# Design review: a nanobody against ribosomal protein bS16

The target was the bacterial small ribosomal subunit protein bS16.

Target sequence: MAVSIRFRRGGRRNRAFYRIVVADSRSPRDGKFIENIGYYDPLPDPEVVEIKKDRMIYWLEKGAQPTSNLKSILKRNKIWQELQLQLKNSEVKSNQEESVETGMDTEPRVETEVETEQGGYDD

Starting nanobody, numbered sequentially along its chain: EVQLVESGGGVVQPGGSLRLSCAASGFTISDVIMYWYRQAAGIERELIAAITFSGYAKYVDSVKGRFTISRDNSENTMYLQMNSLRAEDTGLYYCARINYDDISSRNGGPVYSWGQGTLVTVSS

A model of the two together, with the target as the first chain:
């Protein structure tokens, strides 16, 4: 089955925010969804973006397709890159011998004075 | 149970530095996005910095270059290093995370888990 990860508008009339939901790709945009895995509020600067990391990884491993708007927001917040690194590491462990496409870019991206672990993902 | 405890606030002269800590329990700080907010008297809390689970940090323009958010995953603690402090940085500083489990299925926006805050006073 085809599954997408996309925004669903929520909130009140003057205070919109977006849920990040997993839904069947055939469902209407504002129809039913399988799981809410995140939140996006564009009003603050910097914007607030949150993702349940483990659930996002699970659905991406199942082949869920993020919309281009969602992917763009995740990229500019450096979340997409971390998700792709963790997917790459997870695939390597699951498959053992199947090489992932890869990119792999990276070892330590530590830039913000935190510990990190990373790699690259393409599109 | 999620708990957040801020510490490190105090009184400091303009141009001085402070380092705030946010000790977390009930969850692993590298699995979520963590936030610093501050609240000056008579004003709503405002976001000042965030650190993602990959360690990427974002800041509001008024603190860029002066404040640095970081974390120590072995101590489950987030930090805010504040340099070149100014009078307008005075306020109560909070760390926070979003609690998805309470809101994502039903009603409205997210519910944040907050600490009790630590006071920073910058005075000449």
């Amino acid at each position: 089955m085809a599954v997408s990860i996309r925004f669903r508008r929520g909130g009140r009339r003057n205070r919109a925010f977006y849920r990040i939901v997993v839904a069947d790709s055939r469902s209407p945009r504002d129809g039913k969804f399988i799981e809410n895995i995140g939140y996006y509020d564009p009003l603050p600067d910097p914007e607030v973006v949150e993702i349940k990391k483990d659930r996002m990884i699970y659905w991406l491993e199942k082949g869920a397709q993020p919309t281009s708007n969602l992917k763009s927001i995740l990229k500019r917040n450096k979340i997409w890159q971390e998700l792709q690194l963790q997917l790459k590491n997870s695939e390597v462990k699951s498959n053992q011998e199947e090489s992932v496409e890869t990119g792999m870019d990276t070892e330590p991206r530590v830039e913000t004075e935190v510990e990190t672990e990373q790699g690259g993902y393409d599109d | 149970e999620v708990q957040l405890v801020e510490s490190g606030g105090g009184v400091v002269q303009p141009g001085g530095s402070l380092r705030l800590s946010c000790a977390a329990s009930g969850f692993t700080i590298s699995d979520v996005i963590m936030y610093w907010y501050r609240q000056a008297a008579g004003i709503e809390r405002e976001l000042i910095a965030a650190i993602t689970f990959s360690g990427y940090a974002k800041y509001v323009d008024s603190v860029k270059g002066r404040f640095t958010i970081s974390r120590d995953n072995s101590e489950n603690t987030m930090y805010l290093q504040m340099n070149s402090l100014r009078a307008e940085d005075t306020g109560l500083y909070y760390c926070a995370r979003i609690n998805y489990d309470d809101i994502s299925s039903r009603n409205g926006g997210p519910v944040y888990s907050w600490g009790q805050g630590t006071l920073v006073t910058v005075s000449s």

All structures and changes in binding described here were predicted by computation, and none was measured.

## 1. I33T and G109P

The first mutant combined I33T in CDR1 with G109P in CDR3. I33 had rested against target E50 and hydrogen-bonded to it through its own backbone, while G109 had only grazed target F17 and Y39.

The calculation favored the pair over the starting design, making it the baseline. T33 kept the backbone bond and added a side-chain hydrogen bond to E50, and P109 settled against F17. The pose shifted, with binder I103 gaining a bond to target N36 and binder Y35 losing one to target V49. A hydroxyl plausibly suited the carboxylate, and a proline ring the aromatic surface, but their contributions could not be separated.

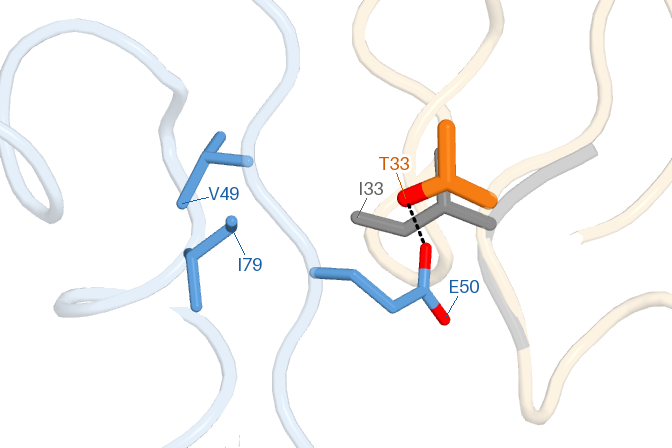
The I33T edit beside target V49, E50 and I79, with the old side chain in gray, the new one in orange and target residues in blue. The close-ups each come from a single predicted structure, whose polar contacts are dashed; the text follows the consensus of the predictions, so the two can differ.

## 2. N107D

N107D put a negative charge on a CDR3 residue that had lain against target R19. The calculation had no real preference, so the baseline stood. D107 only brushed target F17 and R19, and binder I103 lost its bond to target N36. The opposite charges formed no salt bridge.

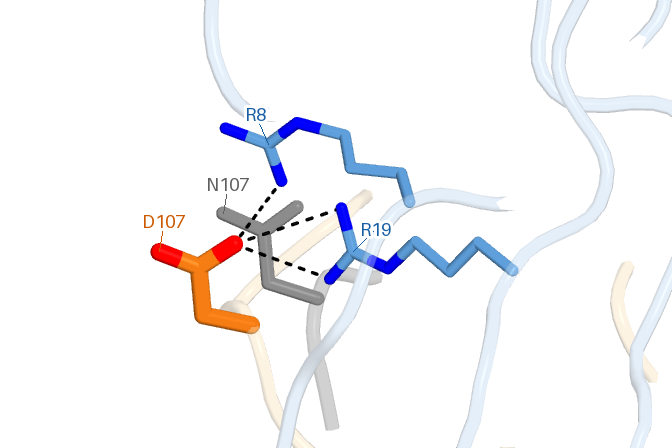
The N107D edit with target R8 and R19.

## 3. Y56E and N107M

Y56E replaced a CDR2 ring that had covered target N77 and K78, and N107M changed the residue beside target R19. This mutant was strongly disfavored and was dropped.

E56 found no stable partner, and M107 merely skimmed target R8. The binder moved, gaining some CDR3 contacts but separating its F53 from target L83 and its I98 from target E50. Losing the broad tyrosine surface was a likely cost, although N107M may have shared the blame.

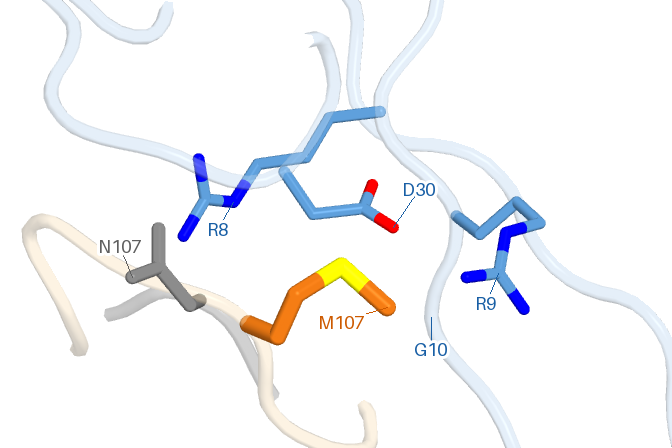
The N107M edit with target R8, R9, G10 and D30, the old binder overlaid on the new pose.

## 4. Y56H

Y56H placed a smaller, more polar ring where tyrosine had met target N77 and K78. The calculation disfavored it, and Y56 stayed. H56 reached the same residues, but the pose changed: binder D102 gained a salt bridge to target K52, and binder I103 lost its bond to target N36. Tyrosine probably fitted this patch better, though the contacts alone did not show why.

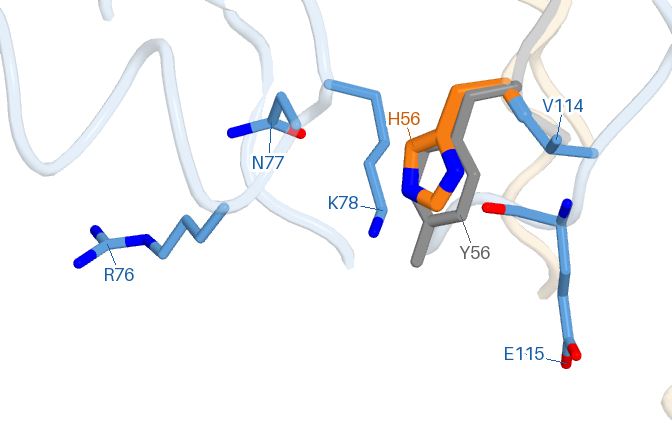
The Y56H edit near target R76, N77 and K78, the old binder overlaid on the new pose.

## 5. T52N

In CDR2, T52N altered a residue that had leaned on target I79. The edit was favored and joined the baseline. N52 hydrogen-bonded to the backbone of target N77, and binder K58 gained a salt bridge to target E47. The longer amide side chain apparently reached a main-chain partner that threonine had not.

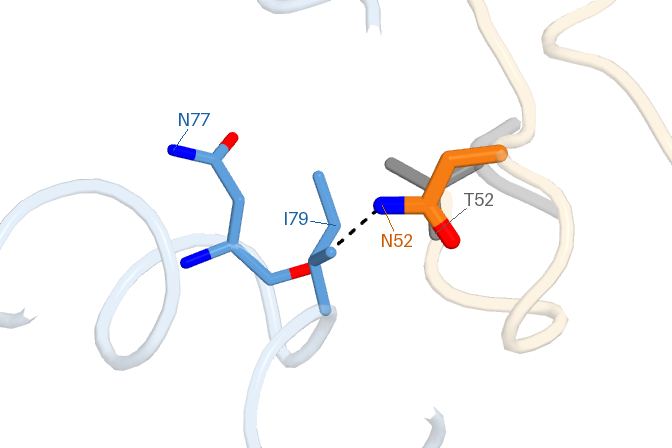
The T52N edit with target N77 and I79.

## 6. S30R

S30R lengthened a CDR1 residue that had made only glancing contact with target K53. The mutant was neither favored nor disfavored, and S30 was retained. The pose shifted, and R30 lay near the like charge of K53. Any repulsion seemed tolerable, perhaps because both side chains were flexible.

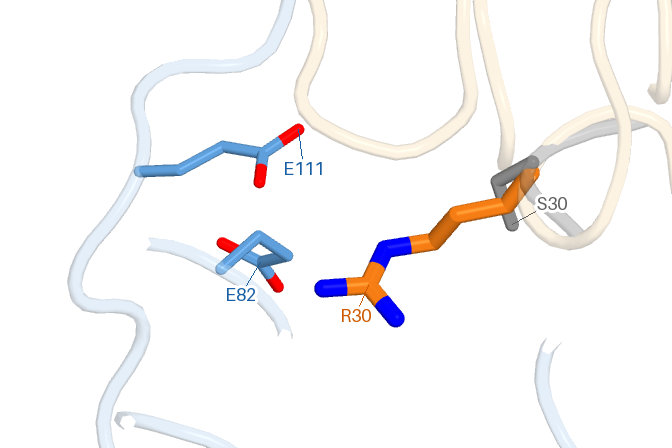
The S30R edit with target E82 and E111, the old binder overlaid on the new pose.

## 7. S54H and G108M

This mutant paired S54H in CDR2 with G108M in CDR3. S54 had hydrogen-bonded to the backbone of target K78 and touched target E82, while G108 had grazed target F17 and R19. The calculation strongly disfavored the combination, and neither edit was kept.

H54 preserved the K78 bond and added one to E82, and M108 remained peripheral. In the altered pose, however, binder F53 traded target L83 for I51, and binder K58 lost its salt bridge to target E47. Extra bulk at position 54 may have displaced its neighbors, or CDR3 may have needed its flexible glycine.

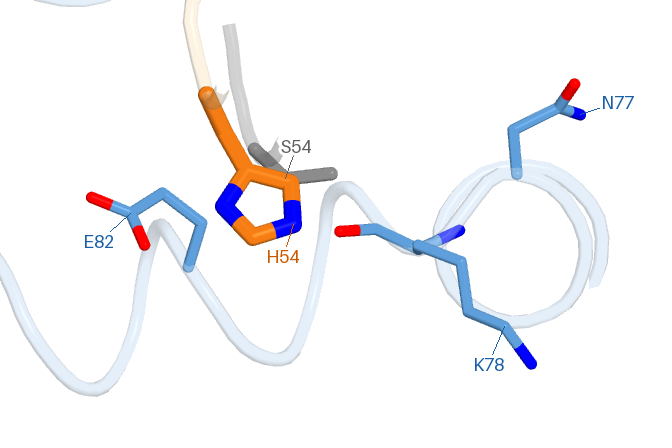
The S54H edit with target N77, K78 and E82.

## 8. I29F and Y100L

I29F changed a CDR1 residue with no lasting target contact. Y100L replaced a CDR3 tyrosine that had hydrogen-bonded to target E50 and lain against E50 and K52. Favored by the calculation, the pair became part of the baseline.

F29 still made no steady contact. L100 nestled against target E50, I51 and K52, and its backbone hydrogen-bonded to K52. As the pose adjusted, binder F53 reached target I51 and binder P109 reached target Y39, although binder K58 lost its salt bridge. Leucine probably let the loop sit more snugly along the target strand, but an indirect effect of F29 remained possible.

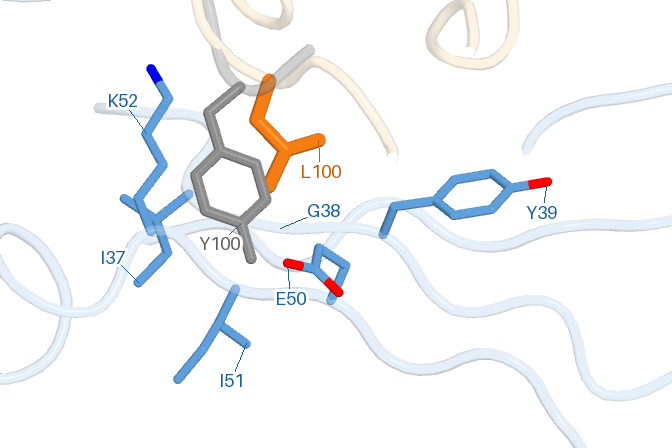
The Y100L edit among target G38, Y39, E50, I51 and K52.

## 9. S104D

S104D introduced an acid where CDR3 had lightly touched target N36. The calculation was indifferent, leaving the baseline unchanged. D104 lay against N36 and bonded to its backbone, but hydrogen bonds from binder Y35 to target E50 and from binder N107 to target R19 disappeared. The gains and losses may have canceled.

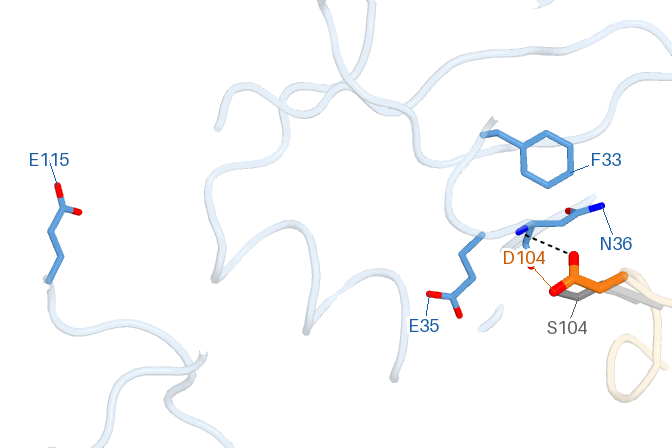
The S104D edit with target F33, E35 and N36.

## 10. S54W

S54W put a large indole in place of the serine that had fitted against target K78 and E82 and bonded to the K78 backbone. It was strongly disfavored, so serine stayed.

W54 contacted target I79 and hydrogen-bonded to E82, but the K78 bond was gone. Binder F53 also came away from target I51 and I79, and binder D31 fitted less closely against target K53. This lone edit suggested that bulk at position 54 disrupted the surrounding interface.

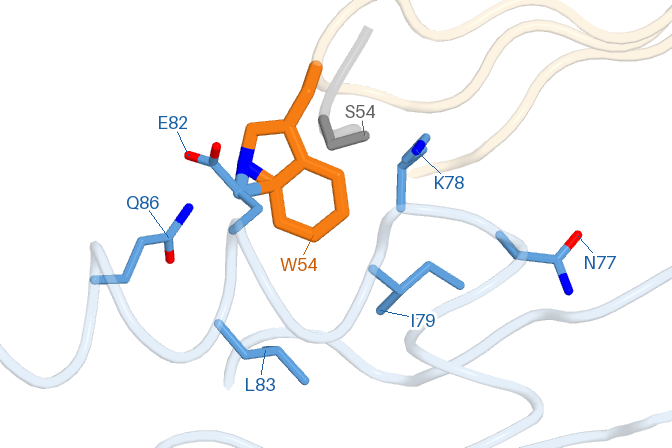
The S54W edit among target K78, I79, E82 and L83.

## 11. N107D

N107D was applied to the updated baseline, in which the backbone of N107 had hydrogen-bonded to target R19. The result was again about even, and the edit was not adopted. D107 lost the bond and kept only a faint contact with R19, suggesting that this bond contributed little.

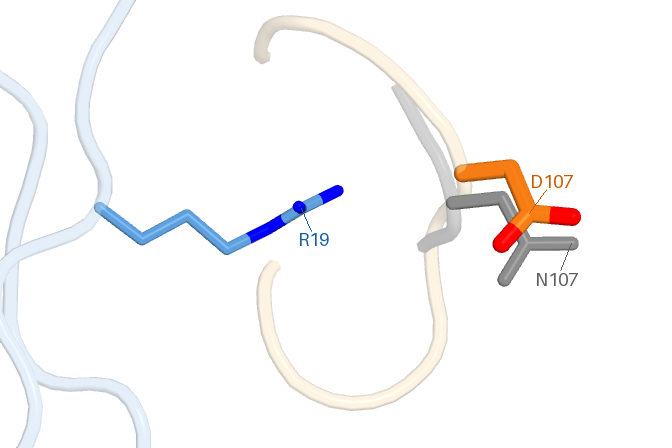
The N107D edit beside target R19.

## 12. L100K and Y112E

L100K and Y112E both added charge to CDR3. L100 had spanned target E50, I51 and K52, whereas Y112 had scarcely reached target V48. The calculation disfavored this mutant by a wide margin, and it was discarded.

K100 touched only K52, without the backbone bond, and E112 had no stable contact. The binder shifted, and its T33 lost its hydrogen bonding to target E50. New salt bridges from binder K58 and D101 to target E47 and K52, respectively, did not compensate. A lysine beside K52 plausibly unsettled the strand contacts, though neither edit was tested alone.

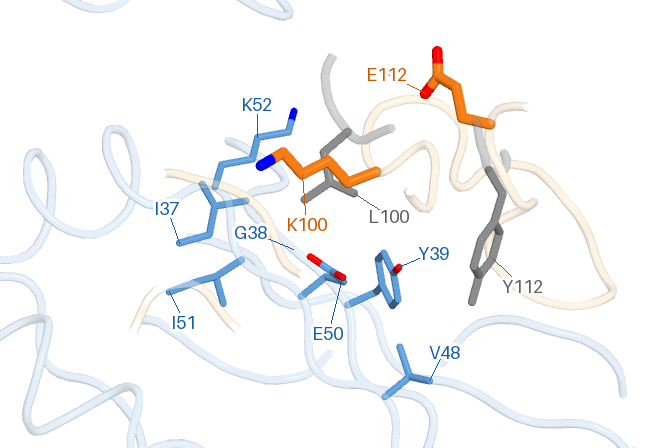
The L100K and Y112E edits with target Y39, V48, E50, I51 and K52.

## 13. I103D and S104D

I103D and S104D made adjacent CDR3 residues acidic. I103 had rested on target N36, which S104 had only brushed. The pair came out level with the baseline and was not carried forward. D103 grazed target R19, D104 had no steady partner, and binder N107 lost its bond to R19. This stretch appeared to supply little of the predicted binding.

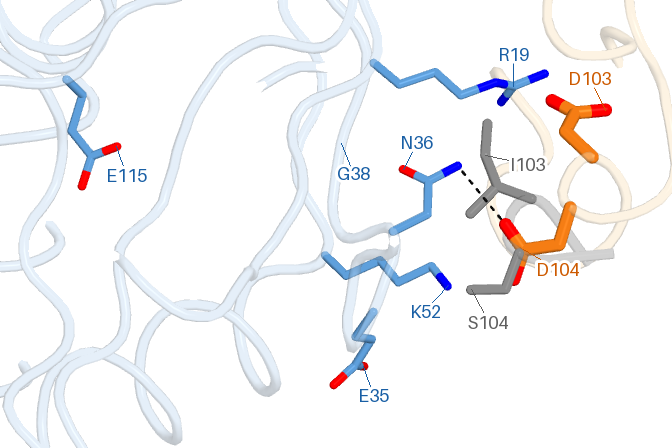
The I103D and S104D edits with target R19, E35 and N36.

## 14. N52S and L100I

N52S shortened the side chain that had bonded to the backbone of target N77. L100I moved the branch point of the residue lying along target E50, I51 and K52. The mutant was disfavored, and the baseline held.

S52 made no lasting contact. I100 kept leucine's neighbors and added target G38, but lacked the backbone bond to K52. Serine was probably too short, and branching near the main chain may have hindered isoleucine. Either could have explained the result.

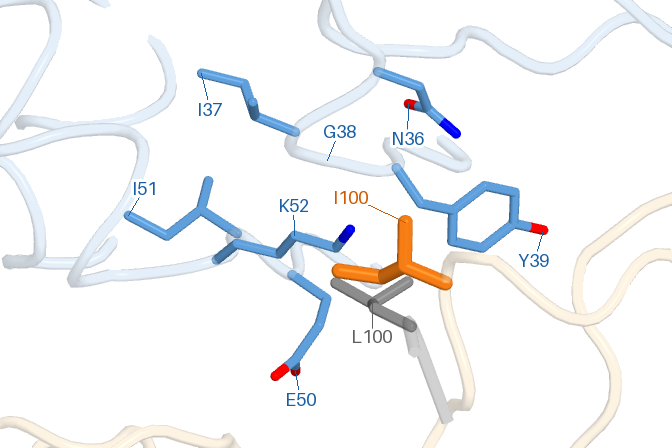
The L100I edit among target G38, E50, I51 and K52.

## 15. T33K and K58Y

T33K replaced the threonine bonded to target E50. K58Y replaced a CDR2 lysine that had touched target P46 and hydrogen-bonded to target N77 and the E47 backbone. The calculation heavily disfavored the pair, and both were set aside.

K33 bonded to the backbone of target V49 and touched E50 without a hydrogen bond or salt bridge to it. Y58 engaged P46 and N77 but gave up E47. Binder F53 lost target I79 and L83, and binder S54 lost its bond to target K78. One or both larger side chains may have kept CDR2 from seating fully.

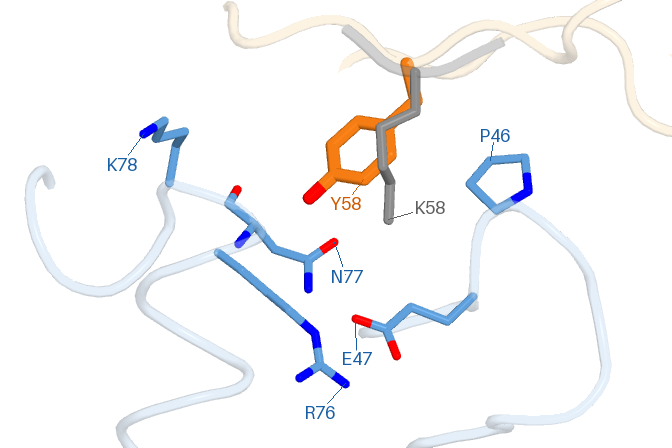
The K58Y edit with target P46, E47 and N77.

## 16. V32H and S54K

V32H changed a CDR1 residue in marginal contact with target E50, and S54K replaced the serine against target K78 and E82. Strongly disfavored, this mutant left the baseline in place.

H32 had no stable partner. K54 formed a salt bridge with E82 but lost the K78 bond, and in the shifted pose binder F53 lost target I51 and L83. The pattern was consistent with crowding at position 54, although V32H could have contributed.

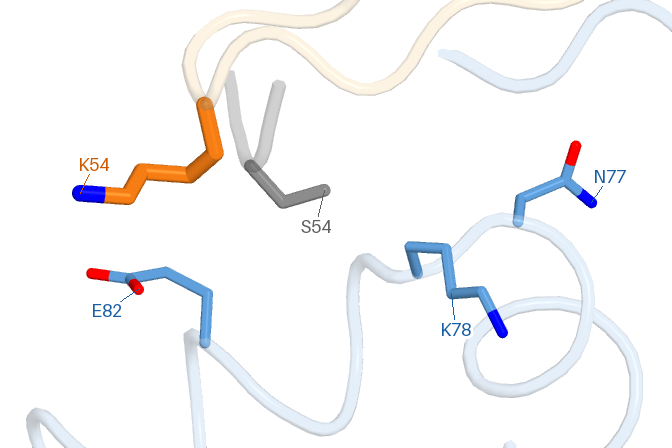
The S54K edit with target N77, K78 and E82.

## 17. Y35R and S54K

Y35R replaced a CDR1 tyrosine that had lain on target V48 and bonded to target E50. S54K again removed the serine beside target K78 and E82. This pair was also strongly disfavored and was not kept.

R35 gained a salt bridge to E50 and a bond to the backbone of target V49, but left V48. K54 only touched E82, and binder F53 lost target L83. Since every replacement of S54 had fared poorly, the effect of R35 itself remained uncertain.

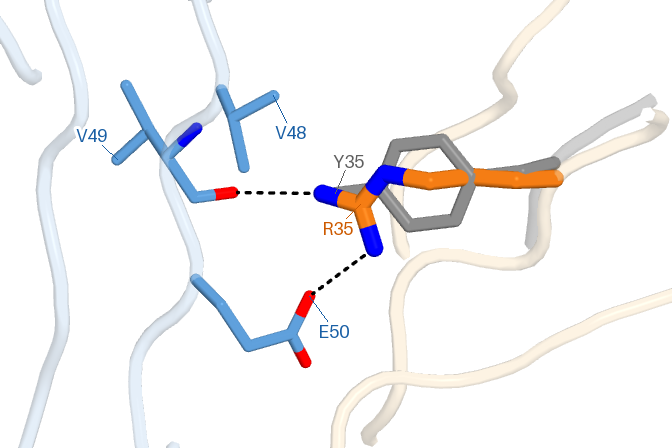
The Y35R edit with target V48, V49 and E50.

## The resulting design and what the target wanted

The best design was mutant 8, carrying I29F, I33T, T52N, Y100L and G109P. The calculation strongly favored it over the start, and its interface was predicted with confidence.

Final sequence: EVQLVESGGGVVQPGGSLRLSCAASGFTFSDVTMYWYRQAAGIERELIAAINFSGYAKYVDSVKGRFTISRDNSENTMYLQMNSLRAEDTGLYYCARINLDDISSRNGPPVYSWGQGTLVTVSS

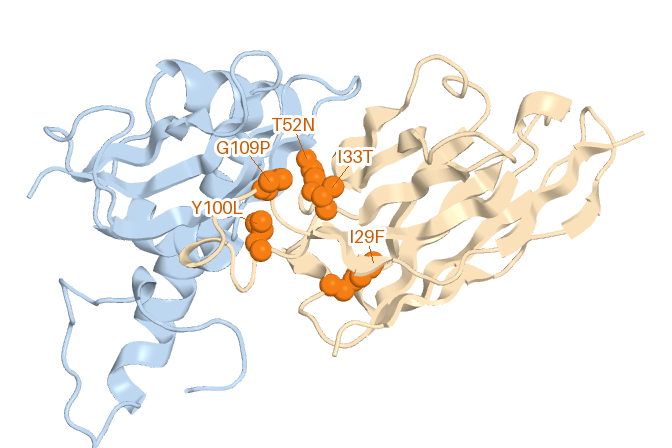
The whole final complex, with the target in pale blue, the binder in pale orange and side chains that differ from the start as orange spheres.

Around target E50, I51 and K52, the predictions favored a small hydrogen-bonding threonine at binder position 33 and a leucine at 100 whose backbone could reach K52. Binder P109 supplied a nonpolar ring against target F17 and Y39. Each arrived with another edit, so these individual preferences were inferred.

Along target N77 to L83, the predictions favored an amide at binder position 52 to reach the backbone, a small serine at 54 and a broad tyrosine ring at 56. Each had support from a single edit. Binder F53 was never changed, but it lost contacts in most disfavored mutants, suggesting that its aromatic fit was worth preserving.

The predictions went against bulk at binder position 54 and against mutants carrying lysine at 33 or 100, while added charges at 30, 103, 104 and 107 made little difference. New salt bridges did not rescue mutants that lost close fit and backbone hydrogen bonds at the center of the interface.